Editing a minibinder against a DUF2829 protein

The target is a DUF2829 domain-containing protein from Methyloglobulus.

Target sequence: MNKSWSDSLKEATRQALQDCWPLSEDGCLHMKNGNGSFGTMRSGDLLDEKWLIKDKKTGAEYLYTSIDELIASGWAVD

Starting binder: SRRARERAIRFFRDAFIRLLEELAKRSGEVRRFLNELRRKAKSLREFARFMRDIARDSRKFRDLRNLLEKEDPRRGRKAANIIYQMFA

Structure prediction before any mutation:
Amino acid sequence: MNKSWSDSLKEATRQALQDCWPLSEDGCLHMKNGNGSFGTMRSGDLLDEKWLIKDKKTGAEYLYTSIDELIASGWAVD
Amino acid sequence: SRRARERAIRFFRDAFIRLLEELAKRSGEVRRFLNELRRKAKSLREFARFMRDIARDSRKFRDLRNLLEKEDPRRGRKAANIIYQMFA
């Protein structure tokens, strides 16, 4: 049985992606996954509405078709 | 690091110019802004300086935000938020 993030964290994540806020000094939105992974999203991709997450540890890139798909895959603002 | 910040600015600039080019097709005001940007910001450093001048001037920032939001409410808001966070 998989548990997801709280509804409030999911909504905060949606707002952060919609507003591009807050960005860190590296120009990225920082993300965490329920599976223990961490990732970043670049401001330019966010402006383009390209839902691309780059894994901080491995460099792997995951492209989602929507904010909903991204959140359903376990990502939340860190 | 300085390299990471420069990469972030470059990626934002490219995305921002693509947005401006799209909006300039239907807005003379955006076209005039884009023309000024291209004239004054031919390098990445000049782009960053141009954006910083806007972001640190409350009237200039408000005027740009209002222009962008008028033409594209969703992406204009994002662009304004990115500009403020990266350059103010």
């Amino acid at each position: 049985m998989n548990k997801s993030w709280s509804d409030s964290l999911k909504e905060a994540t949606r707002q952060a992606l919609q507003d591009c806020w807050p960005l860190s000094e590296d120009g990225c939105l920082h993300m965490k996954n329920g599976n223990g992974s961490f990732g970043t999203m670049r401001s330019g991709d966010l402006l383009d509405e390209k839902w691309l997450i780059k894994d901080k540890k491995t460099g792997a890139e995951y492209l989602y078709t929507s904010i909903d798909e991204l959140i359903a895959s376990g990502w939340a603002v860190d | 690091s300085r390299r990471a910040r420069e990469r972030a600015i470059r990626f934002f600039r490219d995305a921002f110019i693509r947005l401006l080019e799209e909006l300039a097709k239907r807005s003379g005001e955006v076209r005039r802004f884009l023309n000024e940007l291209r004239r004054k910001a031919k390098s990445l450093r000049e782009f960053a300086r141009f954006m910083r001048d806007i972001a640190r001037d409350s009237r200039k920032f408000r005027d740009l935000r209002n222009l962008l939001e008028k033409e594209d409410p969703r992406r204009g808001r994002k662009a304004a938020n990115i500009i403020y966070q990266m350059f103010a």

All structures and effects on binding described here come from computation, not from experiments.

Round 1. What does F11Y+R18E+N81L do to the starting binder, our first baseline?

Prediction: The variant scores far below it. In the binder's first helix, Y11 adds a hydrogen bond to target R42, but E18 replaces a salt bridge to target D48 with like charges side by side. In the fifth helix, L81 loses asparagine's hydrogen bond to the target's D19 backbone and its contact with W21. Either loss could outweigh the new bond.

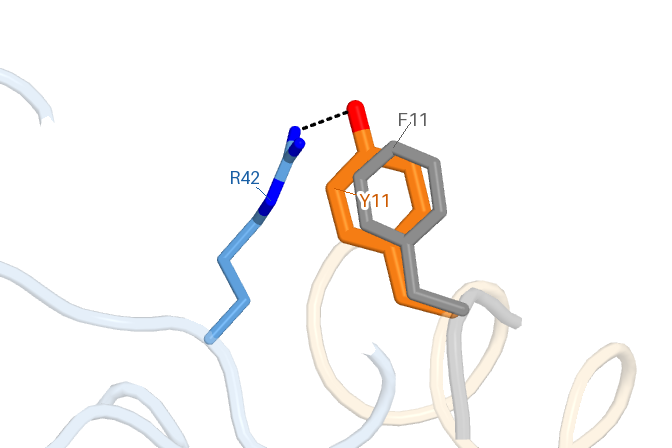
F11Y beside target R42, with the old side chain gray, the new one orange and target residues blue. Dashes in these pictures mark polar contacts in a single prediction; the discussion ignores those that don't recur across predictions.

Round 2. How does E22S+M86L compare?

Prediction: It scores above the baseline and replaces it. Binder position 22 has no lasting target contact before or after. At 86, methionine grazes target L23 and S43, while leucine grazes G27 and S43. These faint contacts do not explain the gain.

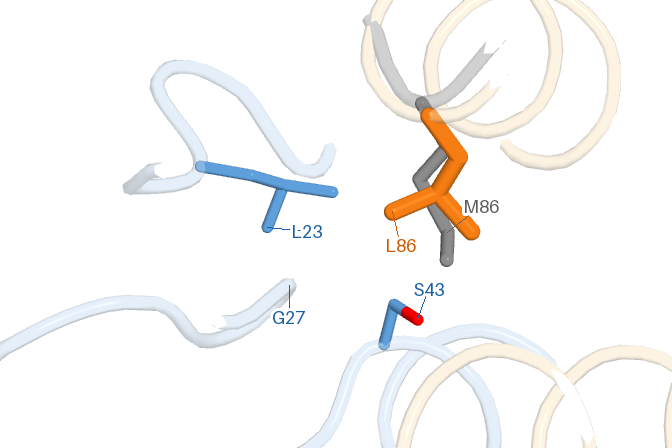
M86L with target L23, G27 and S43.

Round 3. What follows from K78F+L86I?

Prediction: Predicted binding is greatly reduced. Binder K78, in the fifth helix, lies against target Q18, C20 and L47, hydrogen-bonds to the L46 backbone and forms a salt bridge with E49. Phenylalanine touches more of this patch but can make neither polar link, a likely cost. I86 only brushes target S43.

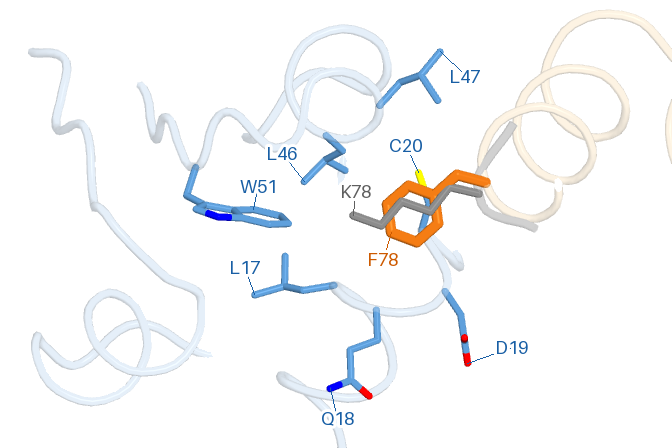
K78F among target L17, Q18, D19, C20, L46, L47 and W51.

Round 4. Where does R77A+A79L+Q85L land?

Prediction: Far below the baseline, with no reliable placement on the target. In the baseline, binder R77 pairs with target D19, A79 rests against L47, and Q85 hydrogen-bonds to the backbone of C20 and L23. The new side chains cannot supply those polar links, and leucine may crowd position 79.

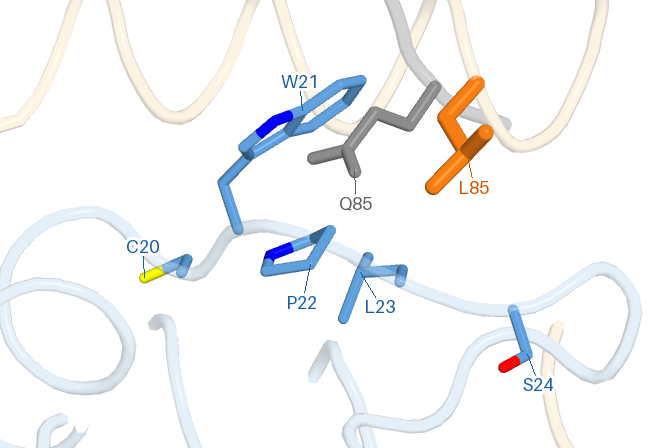
Q85L with target residues C20 through S24.

Round 5. What is the effect of F11D+D63E+R75K?

Prediction: Predicted binding is improved, and this becomes the baseline. Binder D11 touches target R42 as phenylalanine did. Its negative charge may suit that arginine, although no salt bridge appears. K75 settles against target E49, which R75 only skimmed, and position 63 stays off the interface. No single edit can be credited.

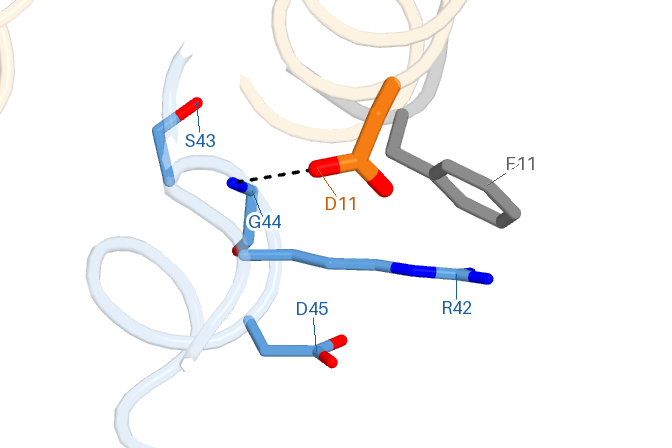
F11D with target R42, S43, G44 and D45.

Round 6. How does A8S+A15V+Q85M fare?

Prediction: It scores far below the baseline. Binder S8 gains a hydrogen bond to the target's D26 backbone, and V15 reaches D48 as well as G44 and L47. M85 stays against target W21 and L23 but loses glutamine's backbone hydrogen bonds, suggesting that nonpolar contact alone is a poor substitute.

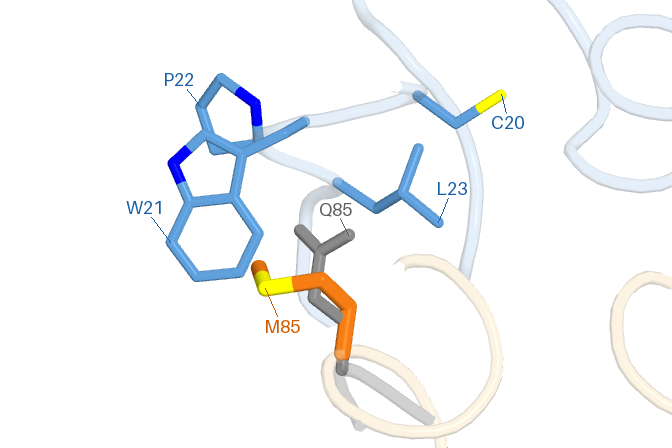
Q85M with target C20, W21, P22 and L23.

Round 7. What happens with D11T+F12N+Q85I?

Prediction: The variant falls far below the baseline, and its docking is uncertain. The edits remove the binder's charge beside target R42, the ring that touched L47, and the amide that bonded to the C20 and L23 backbone. Any of these could contribute.

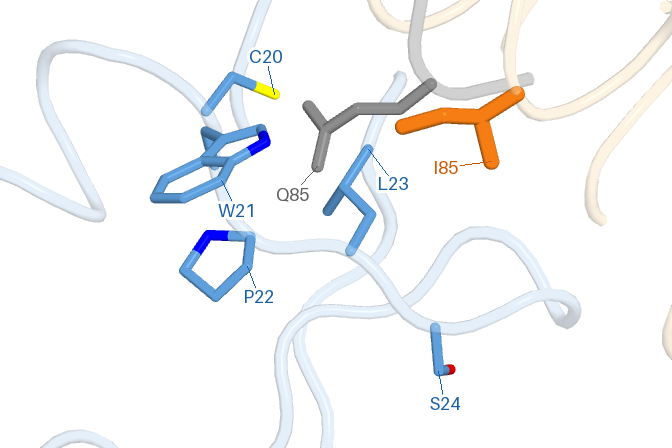
Q85I with target residues C20 through S24.

Round 8. And F16I+Q85K?

Prediction: There is a large reduction in predicted binding. Binder I16 makes firmer contact with target L47. K85 keeps the hydrogen bond to the target's L23 backbone and adds a salt bridge to E25, but loses the bond to C20. Glutamine's amide can both donate and accept hydrogen bonds, which may fit this loop better than lysine, a donor only.

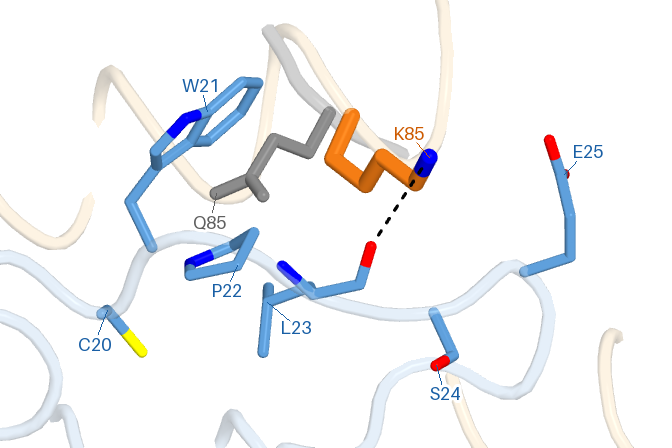
Q85K with target residues C20 through E25.

Round 9. What does L19N+K78Y change?

Prediction: Predicted binding is reduced. Binder N19 still touches target L47 and adds a hydrogen bond to D48. Y78 hydrogen-bonds to target E49, but lysine's salt bridge and its bond to the L46 backbone are gone. A neutral hydroxyl probably replaces the charged amine only in part.

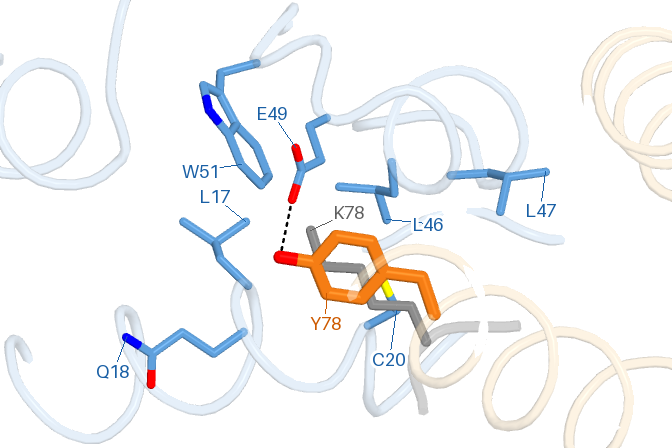
K78Y among target L17, Q18, C20, L46, L47, E49 and W51.

Round 10. How does A8H+N81K score?

Prediction: Far below the baseline. Binder H8 reaches target D26, C28 and R42, where alanine made only glancing contacts nearby. K81 touches target D19 without asparagine's backbone hydrogen bond, and both it and binder Y84 lose contact with W21. The same losses accompanied leucine in round 1, suggesting that the short amide helps seat this helix.

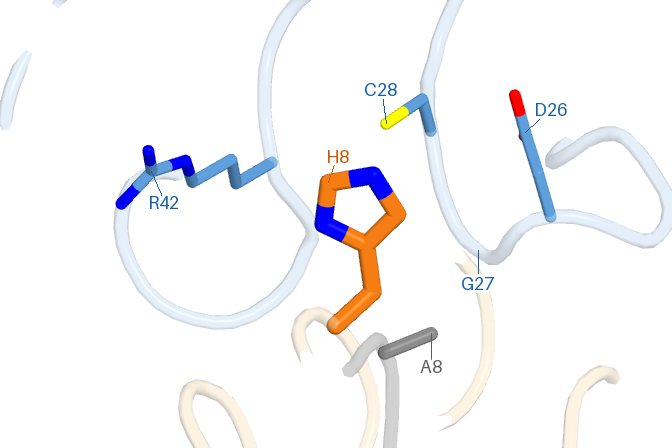
A8H with target D26, G27, C28 and R42.

Round 11. What comes of F16K+R74K+Q85L?

Prediction: The variant scores far below the baseline and has no dependable bound position. Binder F16 had only grazed target L47, while R74 formed a salt bridge with E49. K74 keeps the charge with less reach, and L85 again cannot bond to the target's backbone through its side chain. Their separate effects are unresolved.

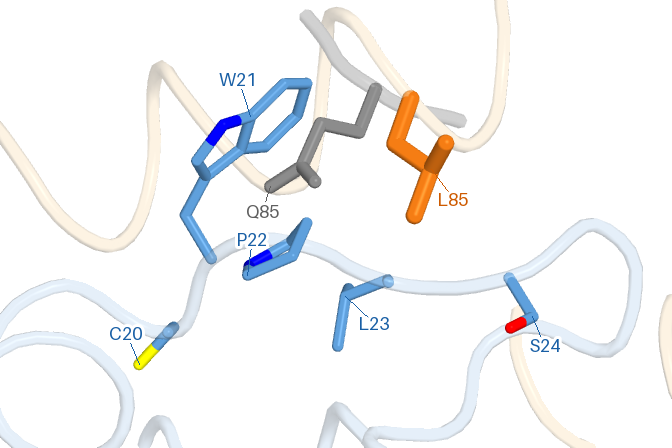
Q85L beside target C20, W21, P22, L23 and S24.

Round 12. What about A4E+E71V+A80L?

Prediction: Predicted binding is essentially unchanged, so the baseline stays. Binder E4 touches target D26 as alanine did, and positions 71 and 80 remain clear of the target. Binder K78 and A79 slip off target L47, and R74 loosens against E49, without evident cost.

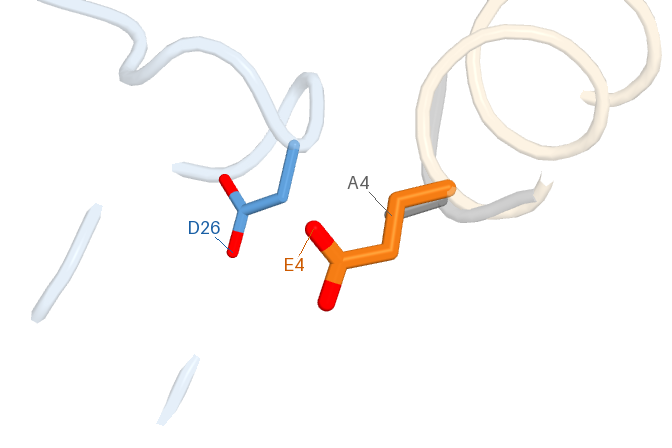
A4E beside target D26.

Round 13. Where does A8D+R18K+L19V stand?

Prediction: It scores below the baseline. Binder D8 gains a salt bridge to target R42, K18 preserves the one to D48, and V19 still touches L47. Contacts lost elsewhere match those lost harmlessly in round 12, so the drop has no clear explanation.

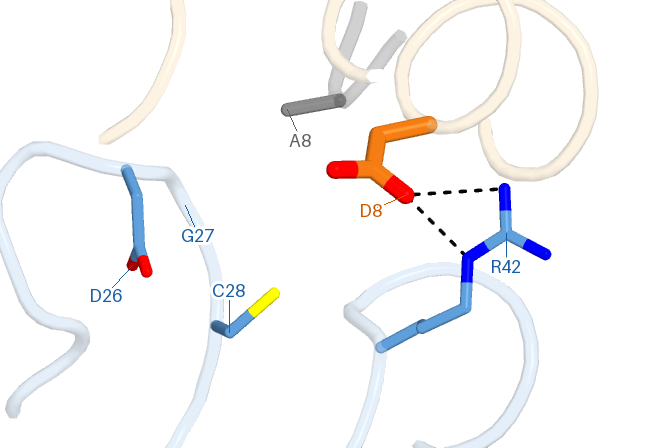
A8D with target D26, G27, C28 and R42.

Round 14. What results from D11W+K78E+Y84N?

Prediction: Predicted binding is sharply reduced, and the binder's placement is unreliable. E78 puts a negative charge where lysine paired with target E49, probably causing repulsion. The binder also gains bulk at the position facing target R42 and loses the ring that lay against W21.

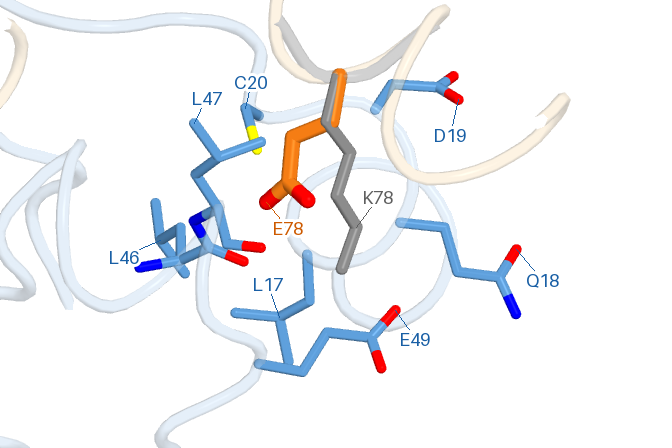
K78E, with the variant overlaid on the earlier design's pose, among target L17, Q18, D19, C20, L46, L47 and E49.

Round 15. How does R77T+K78E+I82V turn out?

Prediction: It lands far below the baseline, without a trustworthy docked structure. The binder loses the positive charges that paired with target D19 and E49, plausibly a poor trade on this acidic surface. Valine also shortens the side chain that nestled among target C20, L23 and S43.

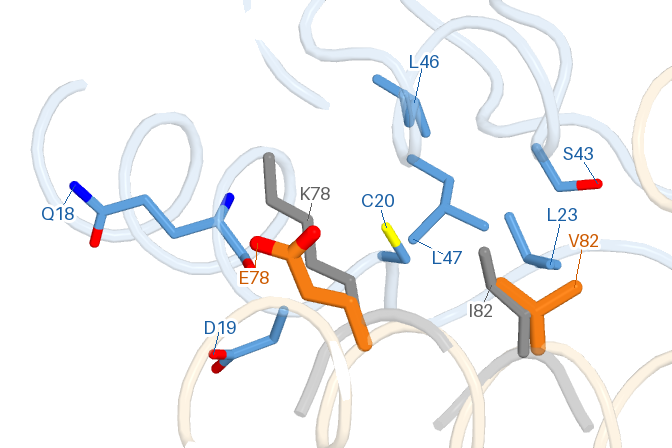
K78E and I82V with target Q18, D19, C20, L23, S43, L46 and L47.

Round 16. What does A41G+K75R do?

Prediction: The variant scores about level with the baseline, which is retained. Binder position 41 lies in a loop with no lasting target contact. R75 merely skims target L47 and E49, giving up lysine's closer contact with E49. This suggests that R75K contributed little to the gain in round 5.

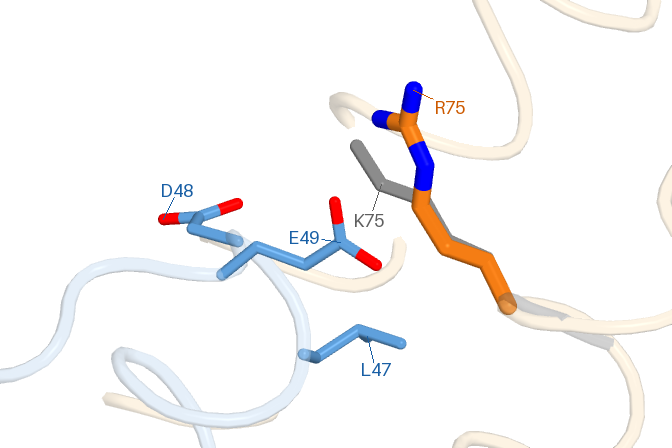
K75R with target L47, D48 and E49.

Round 17. What is the outcome of K78L+A79T+Q85Y?

Prediction: Predicted binding is much reduced. Binder L78 touches only target L46 and L47, T79 draws back from L47, and Y85 touches only L23. Binder R74 gains a hydrogen bond to the target's L17 backbone, apparently too little to offset the polar links lost at 78 and 85.

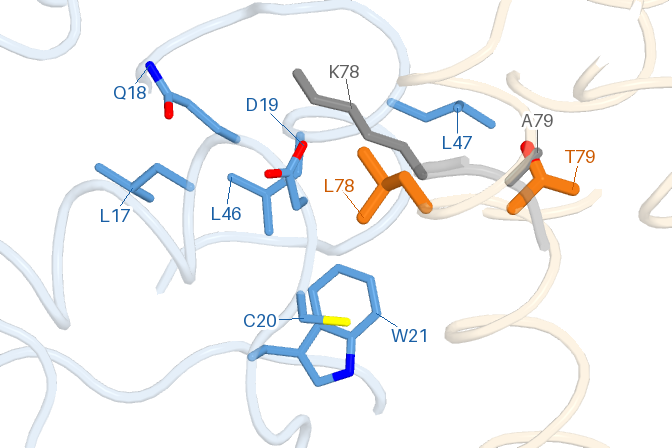
K78L and A79T with target residues L17 through W21, L46 and L47.

The best design is the baseline from round 5, carrying F11D+E22S+D63E+R75K+M86L. It scores far above the start, and its interface is predicted with confidence.

Final binder: SRRARERAIRDFRDAFIRLLESLAKRSGEVRRFLNELRRKAKSLREFARFMRDIARDSRKFRELRNLLEKEDPRKGRKAANIIYQLFA

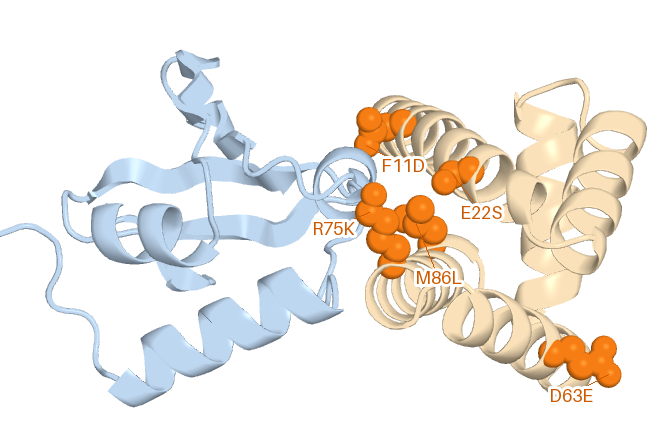
The final complex, with the target pale blue, the binder pale orange and side chains that differ from the start as orange spheres.

The predictions favor a binder whose fifth helix combines positive charge with hydrogen bonds to the target's backbone. They favor lysine at binder position 78, reaching target L46 and E49, and amides at 81 and 85: asparagine for the D19 backbone and glutamine for that of C20 and L23. Every variant that changed one of these scored lower, though always alongside other edits.

Around this core, the favored design keeps positive side chains at binder positions 18, 74 and 77, facing target D48, E49 and D19. Binder F12, A15, L19 and A79 give nonpolar cover to target L47, I82 fits between C20, L23 and S43, and Y84 lies against W21. Aspartate at binder position 11 is compatible with target R42, and 75 appears to accept lysine or arginine. The predictions argue against placing acidic side chains opposite target D48 or E49, and against trading the backbone hydrogen bonds for more nonpolar contact.